# Nanobody mutations against an HTH arsR-type domain-containing protein

The target is an HTH arsR-type domain-containing protein from Alphaproteobacteria.

Target sequence: MQKLFKALASEPRRRILSYLAAEPLTVGEIADNFEMTLPSISRHLALLKEAGLVREQKRGQYVLYSLAKERLADQLYEFLAPFCPDAQRITDERGRKGGRSKARALN

Starting nanobody, numbered sequentially along the chain: QVQLVESGGGLVQAGGSLRLSCAASGFTSNIIIMGWYRQAPGKEREFVAAILVILGIAYYADSVKGRFTISRDNAKNTVYLQMNSLKPEDTAVYYCAVFLLGTTRGATVYAYWGQGTQVTVSS

Co-folded model of the target and the binder:
Amino acid sequence: MQKLFKALASEPRRRILSYLAAEPLTVGEIADNFEMTLPSISRHLALLKEAGLVREQKRGQYVLYSLAKERLADQLYEFLAPFCPDAQRITDERGRKGGRSKARALN
Amino acid sequence: QVQLVESGGGLVQAGGSLRLSCAASGFTSNIIIMGWYRQAPGKEREFVAAILVILGIAYYADSVKGRFTISRDNAKNTVYLQMNSLKPEDTAVYYCAVFLLGTTRGATVYAYWGQGTQVTVSS
């Protein structure tokens, strides 16, 4: 559970996931959409793989990455279905003054 | 100011339809999930539907699959719940929920809740 939200905490990782939602891609194809080095993109992909959000598959001499849609759905269900938030009012845009609560992970 | 404005609740006969909407304004953080929960008298609040904003994937409780549809207007941070084939057991206060992902240390998720809108389905 914590791995899911840690993986999603980074804007580059969220963008990588959006590209993979459309189609499987190699690291080079993903990197074409970023101003980041291949090692940096590879590190993001490793973190996504560790969270169970992407899969690797060999494509000749390259590795093809794809979104693990069913694992993402399962992790979100585990968070959403049993979620039972404490009473929380939105009173301040800053959010730290009693107008916010942390979501609870049930596992 | 962060605001969640719900609308669309009301009284409807069984078999009827209602469309709930929730407009989220003032959010400057990364909204990752928008959704709906409901609470009937004497029962615990339960999950109804949600959408993972970045991927557009919708998720439903088993009790509403096939009857309810969640959708969003990404440009306005507005989520909709189209409720068809309504049953008396759908009677509840429906709450809009927005989940934000904190960008500082840790992957903390923050939840914001609307005031709720009453849906009453008569037989």

All structures and outcomes here are a model's predictions about the interface, not laboratory measurements.

## Gly26 to Arg

Mutating Gly26 to Arg in CDR1 leaves predicted binding about the same. The pose shifts, but neither residue makes steady contact with the target, so the added charge appears to find no partner. The starting design remains the current lead.

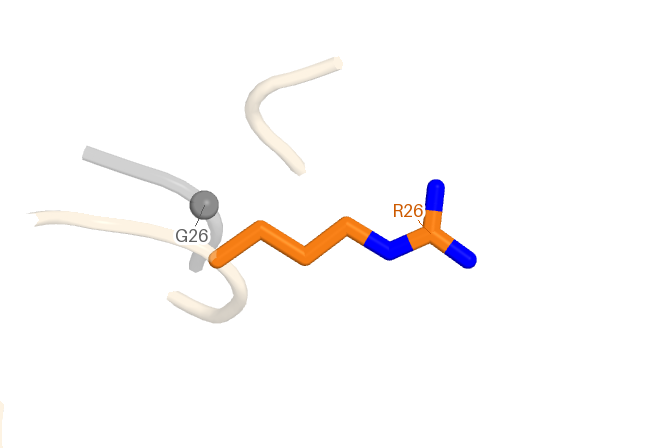
Gly26 to Arg, with the old residue gray and the new one orange; target residues, blue in close-ups, are too distant to appear. Each close-up shows one of several predicted models, with close polar atoms joined by dashes; the description keeps to bonds found in a majority of the models.

## Asn30 to Asp, Phe99 to His and Val109 to Ile

Asn30 to Asp in CDR1, with Phe99 to His and Val109 to Ile in CDR3, is predicted to weaken binding. Asp30 turns a hydrogen bond to target Arg14 into a salt bridge. However, the more polar His99 loses target Phe79, and Ile109 gains aromatic neighbors but loses the backbone hydrogen bond to target Ala103. In the shifted pose, binder Tyr37 also stops bonding to the backbone of target Leu80. These losses plausibly outweigh the gains.

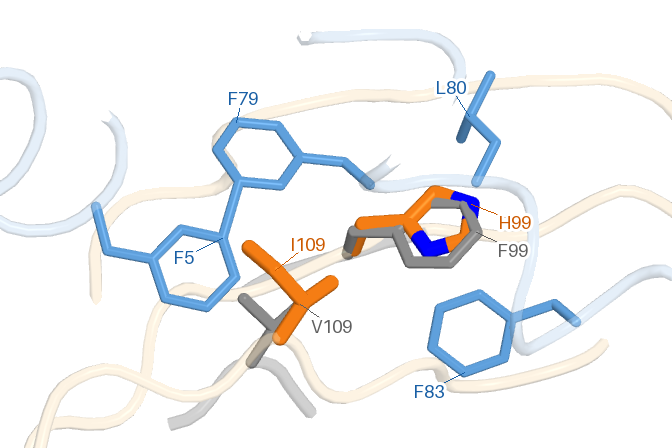
Val109 to Ile and Phe99 to His near target Phe5, Phe79, Leu80 and Phe83, with the old binder overlaid on the new pose.

## Ile54 to Tyr

With Ile54 to Tyr in CDR2, the modelled interface is about as good as before. Both side chains rest against target Arg14, so the ring seems to add little, while binder Leu101 loses contact with target Leu8. The mutation is not kept.

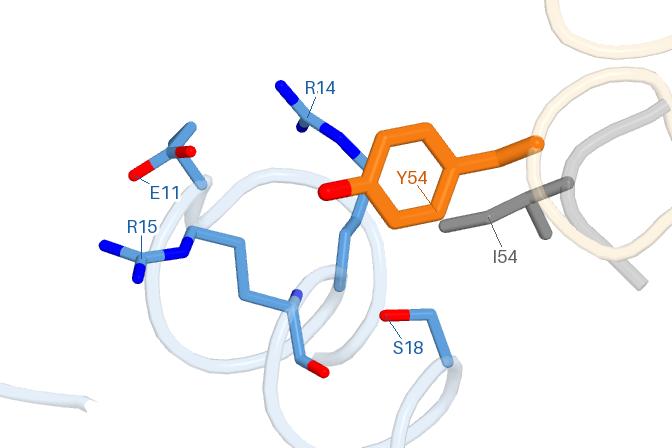
Ile54 to Tyr beside target Glu11, Arg14, Arg15 and Ser18.

## Tyr110 to Asn

Tyr110 to Asn in CDR3 makes little difference to predicted binding. The tyrosine only grazes target Ser101 and Lys102, and asparagine still brushes Ser101 in a shifted pose. The ring apparently contributes little, and the current lead stands.

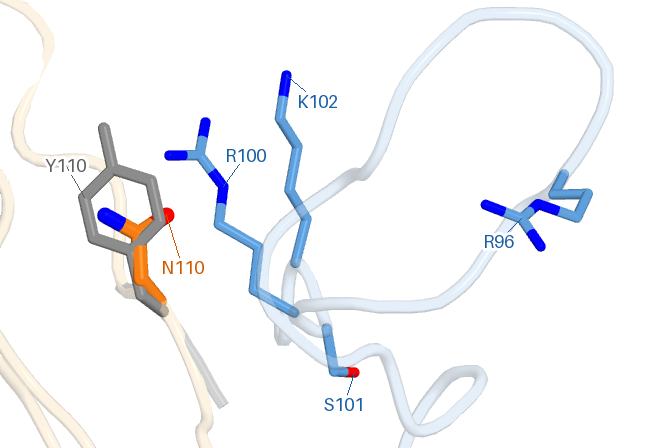
Tyr110 to Asn with target Arg96, Arg100, Ser101 and Lys102.

## Ile54 to Val and Ala107 to Val

The variant pairing Ile54 to Val in CDR2 with Ala107 to Val in CDR3 is predicted to bind better and becomes the current lead. Val54 still lies against target Arg14. Val107 keeps target Phe5 and Lys6 and also reaches Leu106. That extra hydrophobic contact may explain the gain, although neither mutation is tested alone.

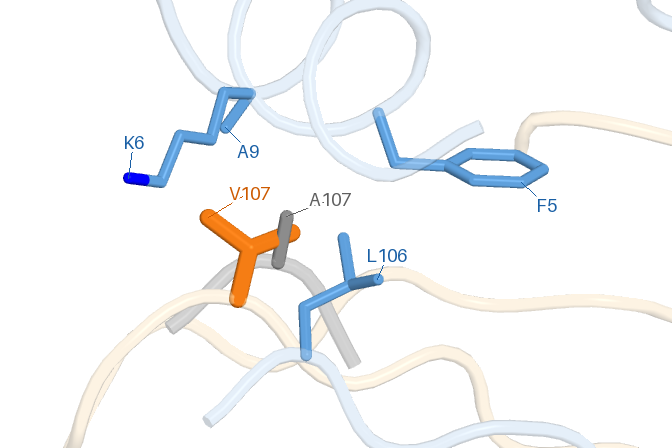
Ala107 to Val among target Phe5, Lys6, Ala9 and Leu106.

## Phe99 to Asp

Phe99 to Asp in CDR3 is predicted to weaken binding greatly. The phenylalanine nestles against target Phe79, Leu80 and Phe83, whereas the variant cannot be placed with confidence. The likely reason is that a short, charged side chain both removes this packing and is costly to bury among hydrophobic residues.

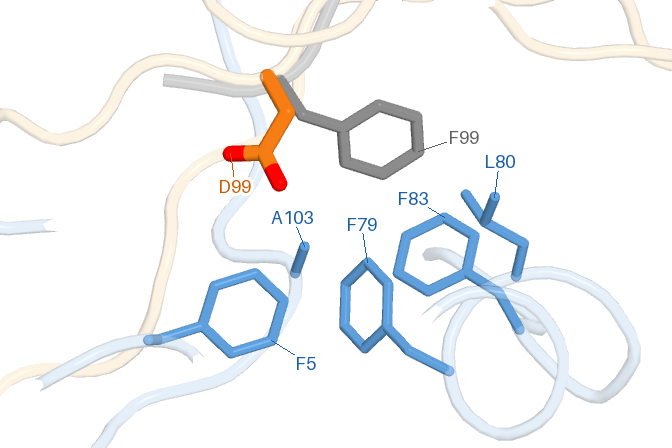
Phe99 to Asp, overlaid on the earlier pose, with target Phe5, Phe79, Leu80, Phe83 and Ala103.

## Thr108 to Val

After Thr108 to Val in CDR3, predicted binding holds roughly steady. Threonine leans on target Lys102, while the similarly sized valine only skims target Ala105. The hydroxyl seems dispensable, but the current lead keeps threonine.

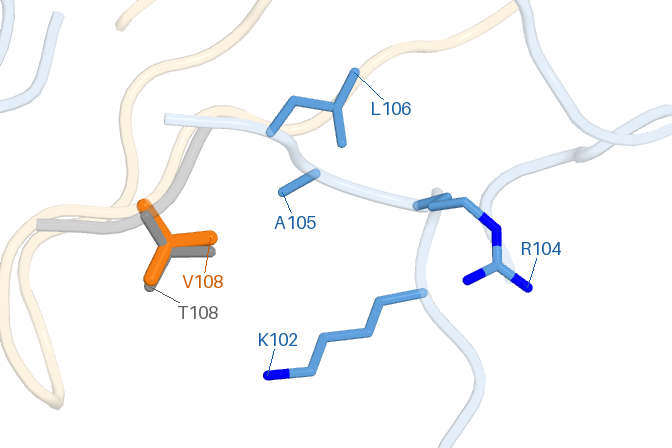
Thr108 to Val near target Lys102, Arg104, Ala105 and Leu106.

## Ala50 to Leu, Phe99 to Ile and Tyr112 to Trp

With Ala50 to Leu in CDR2, plus Phe99 to Ile and Tyr112 to Trp in CDR3, the modelled interface deteriorates sharply. Leu50 meets target Leu80 more fully, but Ile99 no longer reaches it, and Trp112 loses the tyrosine's contact with target Arg100. The pose moves, costing binder Tyr37 its hydrogen bond and binder Trp113 its contact with target Pro85. Shape may therefore matter here as well as hydrophobicity.

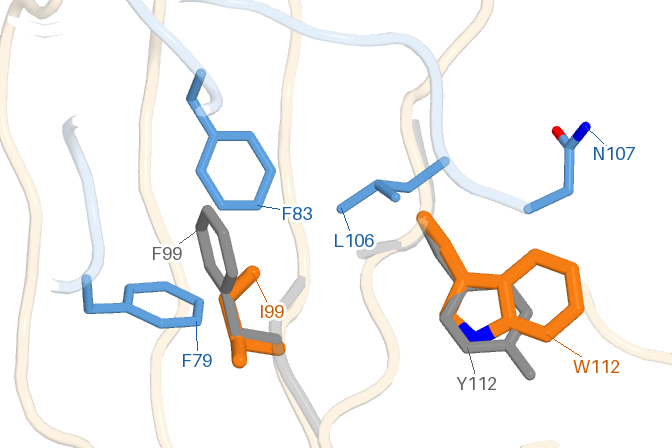
Phe99 to Ile and Tyr112 to Trp near target Phe79, Phe83, Leu106 and Asn107, with the old binder overlaid on the new pose.

## Ala111 to Val

Ala111 to Val in CDR3 is predicted to be roughly neutral and is not kept. Both residues touch target Phe83. As the pose shifts, packing against target Ser101 replaces a backbone hydrogen bond to it, possibly an even trade.

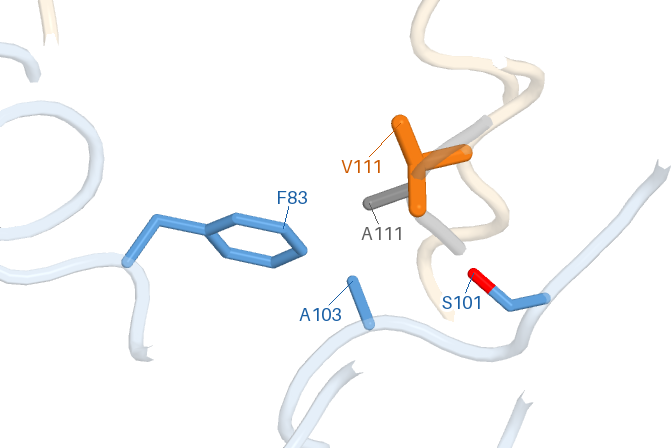
Ala111 to Val beside target Phe83, Ser101 and Ala103.

## Ile57 to Met

Ile57 to Met in CDR2 is predicted to strengthen binding and joins the current lead. Isoleucine hardly reaches target Leu72, whereas methionine settles against target Lys69. Its longer, flexible chain probably suits the nonpolar stretch of the lysine side chain.

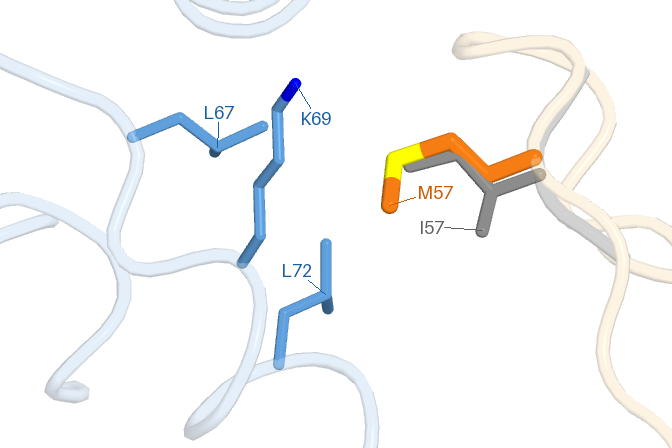
Ile57 to Met with target Leu67, Lys69 and Leu72.

## Ile33 to Gln, Leu55 to Asn and Tyr59 to Asn

The variant with Ile33 to Gln in CDR1 and Leu55 to Asn and Tyr59 to Asn in CDR2 is predicted to bind far worse. In the current lead, Ile33 covers target Leu80, Leu55 meets target Leu17 and Ser18, and Tyr59 lies on target Ala73 and Leu76. No reliable pose emerges for the variant. Polar amides probably match these largely nonpolar helix surfaces poorly.

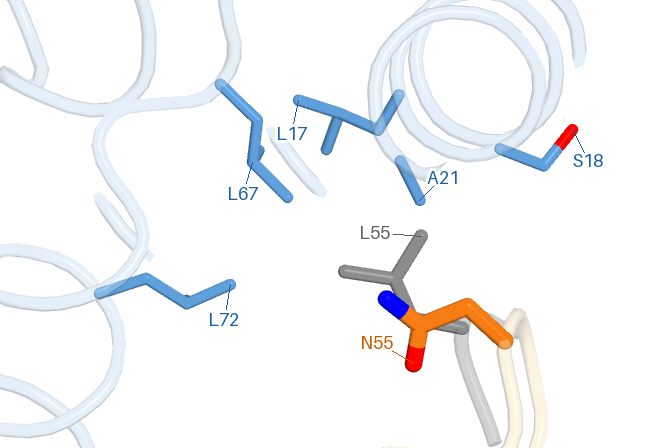
Leu55 to Asn, overlaid on the earlier pose, with target Leu17, Ser18, Ala21, Leu67 and Leu72.

## Leu101 to Ile and Thr103 to Pro

Leu101 to Ile and Thr103 to Pro, both in CDR3, leave predicted binding much as it is. Ile101 holds target Phe5 and Ala9 but loses Leu8, and Pro103 gives up a faint contact with target Ala9. Binder Ile32 also leaves target Phe5. These losses seem tolerable, but neither mutation is carried forward.

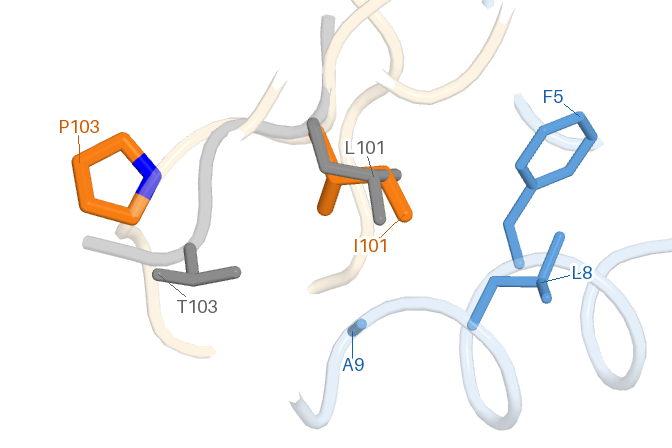
Leu101 to Ile and Thr103 to Pro near target Phe5, Leu8 and Ala9.

## Leu55 to Thr, Ala58 to Pro and Thr108 to Val

With Leu55 to Thr and Ala58 to Pro in CDR2, plus Thr108 to Val in CDR3, the modelled interface improves, and all three enter the current lead. In a shifted pose, the smaller Thr55 meets target Ala21 instead of Leu17 and Ser18. Val108 firms up the contact with target Lys102, and binder Thr103 settles onto target Ala9.

Binder position 58 has no steady contact before or after, though proline may stiffen the loop. Val108 alone is neutral in an earlier variant, which hints that the gain comes from CDR2 or from the combination.

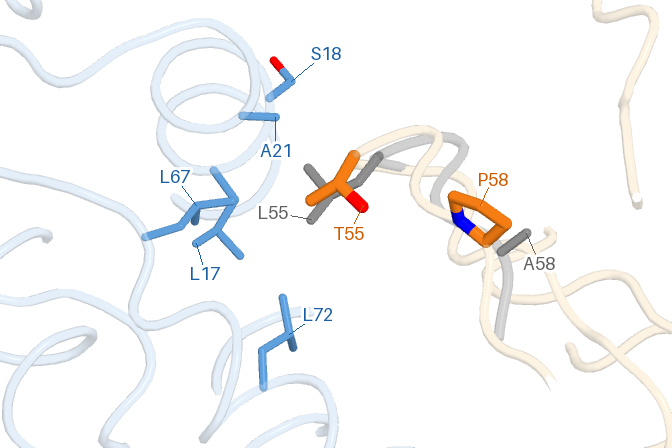
Leu55 to Thr and Ala58 to Pro with target Leu17, Ser18, Ala21, Leu67 and Leu72.

## Thr55 to Leu and Val107 to Phe

Together, Thr55 to Leu and Val107 to Phe are predicted to weaken binding greatly. Leu55 leaves target Ala21 for Leu17 and Ser18, while Phe107 keeps target Lys6 but trades Phe5 for Ala9. The pose shifts, and binder Thr103 loses target Ala9, perhaps displaced by the ring. Either mutation could contribute to the decline.

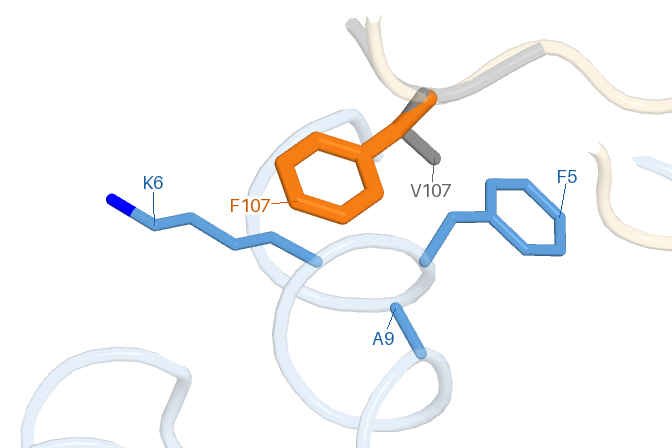
Val107 to Phe near target Phe5, Lys6 and Ala9, with the old binder overlaid on the new pose.

## Thr28 to Ile, Thr55 to Phe and Val109 to Ile

The variant carrying Thr28 to Ile, Thr55 to Phe and Val109 to Ile, one in each CDR, is predicted to bind much worse. Binder position 28 stays off the interface, and Ile109 keeps the valine's contacts. Phe55 exchanges target Ala21 for Leu17, Ser18 and Leu72. The pose shifts, perhaps to accommodate the ring, and binder Leu101 loses target Leu8. Yet binder Val107 gains a backbone hydrogen bond to target Leu106, so the contacts do not readily explain so large a drop.

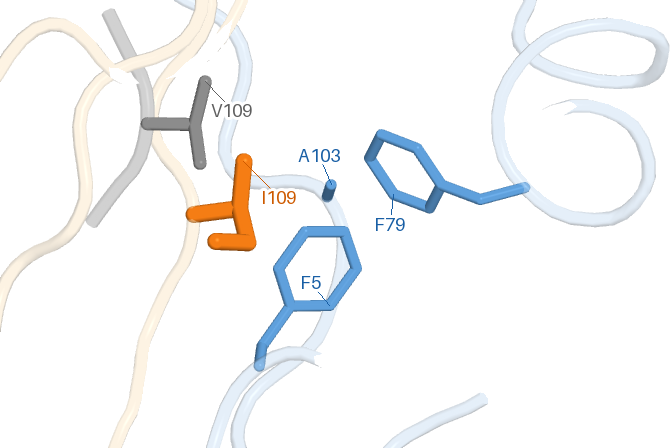
Val109 to Ile among target Phe5, Phe79 and Ala103.

## Val54 to Ile, Val109 to Ile and Tyr110 to Phe

After Val54 to Ile, Val109 to Ile and Tyr110 to Phe, the modelled interface deteriorates severely, leaving no dependable pose. In the current lead, Val54 touches target Arg14 and Tyr110 merely brushes target Ser101. Val109 fits against target Phe5, Phe79 and Ala103, with a backbone hydrogen bond to the last. Since binder positions 54 and 110 tolerate other residues, crowding at 109 is a reasonable but unproven explanation.

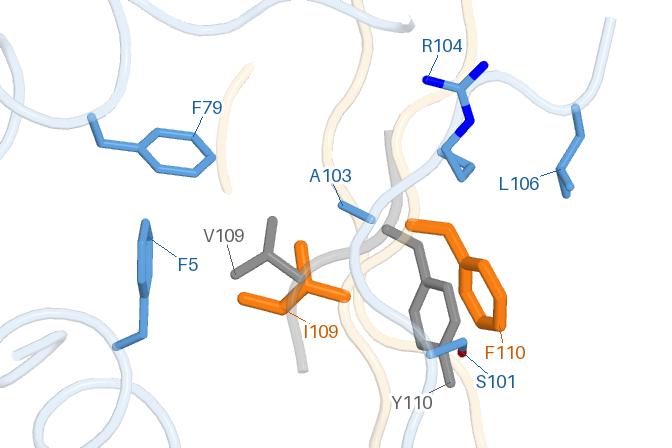
Val109 to Ile and Tyr110 to Phe, overlaid on the earlier pose, with target Phe5, Phe79, Ser101, Ala103, Arg104 and Leu106.

## Ile32 to Leu and Val107 to Phe

Combining Ile32 to Leu in CDR1 with Val107 to Phe is predicted to weaken binding. Leu32 keeps target Phe5 and adds Leu8, Phe107 retains target Phe5 and Lys6, and binder Tyr110 gains target Ala103. These contacts do not account for the decline.

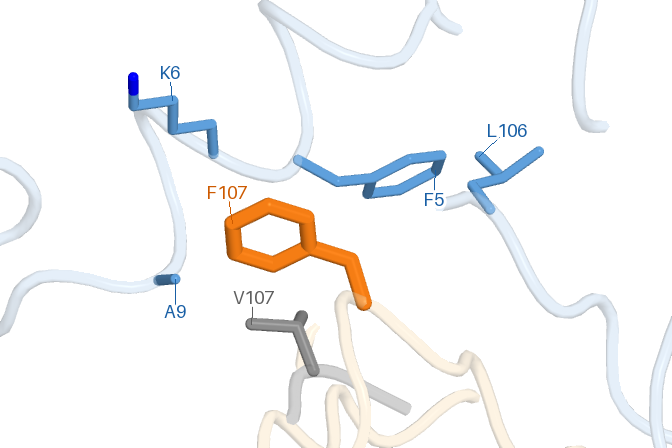
Val107 to Phe beside target Phe5, Lys6, Ala9 and Leu106.

## Thr104 to Val

Thr104 to Val in CDR3 is predicted to weaken binding drastically. The threonine has no steady target contact, yet the variant's placement becomes uncertain. Valine is similar in size but lacks the hydroxyl, which may help hold the loop in shape.

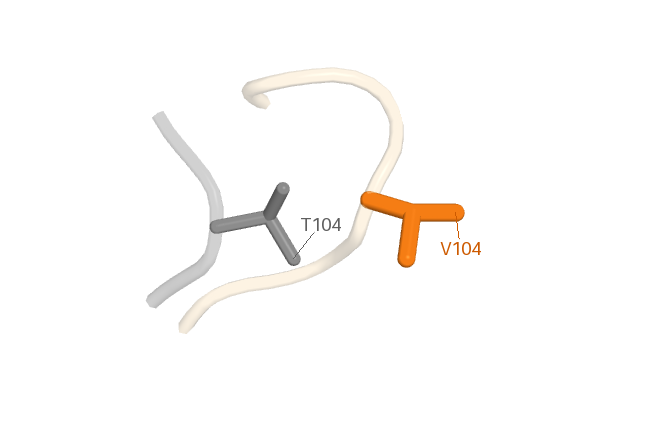
Thr104 to Val, overlaid on the earlier pose, with no target residue near enough to show.

## The final design

The best design carries Ile54 to Val, Leu55 to Thr, Ile57 to Met, Ala58 to Pro, Ala107 to Val and Thr108 to Val. It is predicted to bind far better than the start, with a confidently modelled interface.

Final sequence: QVQLVESGGGLVQAGGSLRLSCAASGFTSNIIIMGWYRQAPGKEREFVAAILVVTGMPYYADSVKGRFTISRDNAKNTVYLQMNSLKPEDTAVYYCAVFLLGTTRGVVVYAYWGQGTQVTVSS

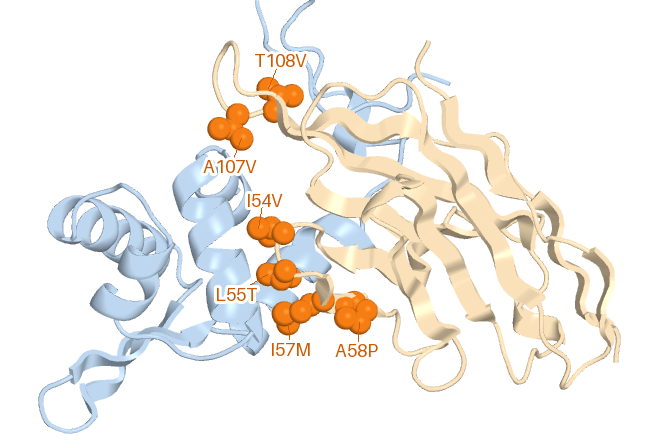
The final complex, with the target pale blue, the binder pale orange and side chains that differ from the start as orange spheres.

## What this target wants from a binder

The predictions favor a hydrophobic core with binder Phe99 against target Phe79, Leu80 and Phe83. Binder Ile33, Phe47 and Trp113 surround it, and binder Tyr37 hydrogen-bonds to the backbone of target Leu80. Compact valines at binder positions 107 and 109 suit target Phe5, while binder Leu101 covers target Leu8 and Ala9.

In CDR2, binder Leu52 and Tyr59 cover the helix around target Leu76, and the predictions favor a flexible methionine at 57 reaching target Lys69. Binder Val54, Thr55 and Pro58 are supported only as parts of combinations.

The clearest changes to avoid are aspartate at binder position 99 and valine in place of Thr104, despite that threonine's lack of target contact. Polar amides at binder positions 33, 55 and 59 together are also disfavored. Phenylalanine at 107, isoleucine at 109 and a return to bulk at 55 all accompany weaker predicted binding, although none is tested alone.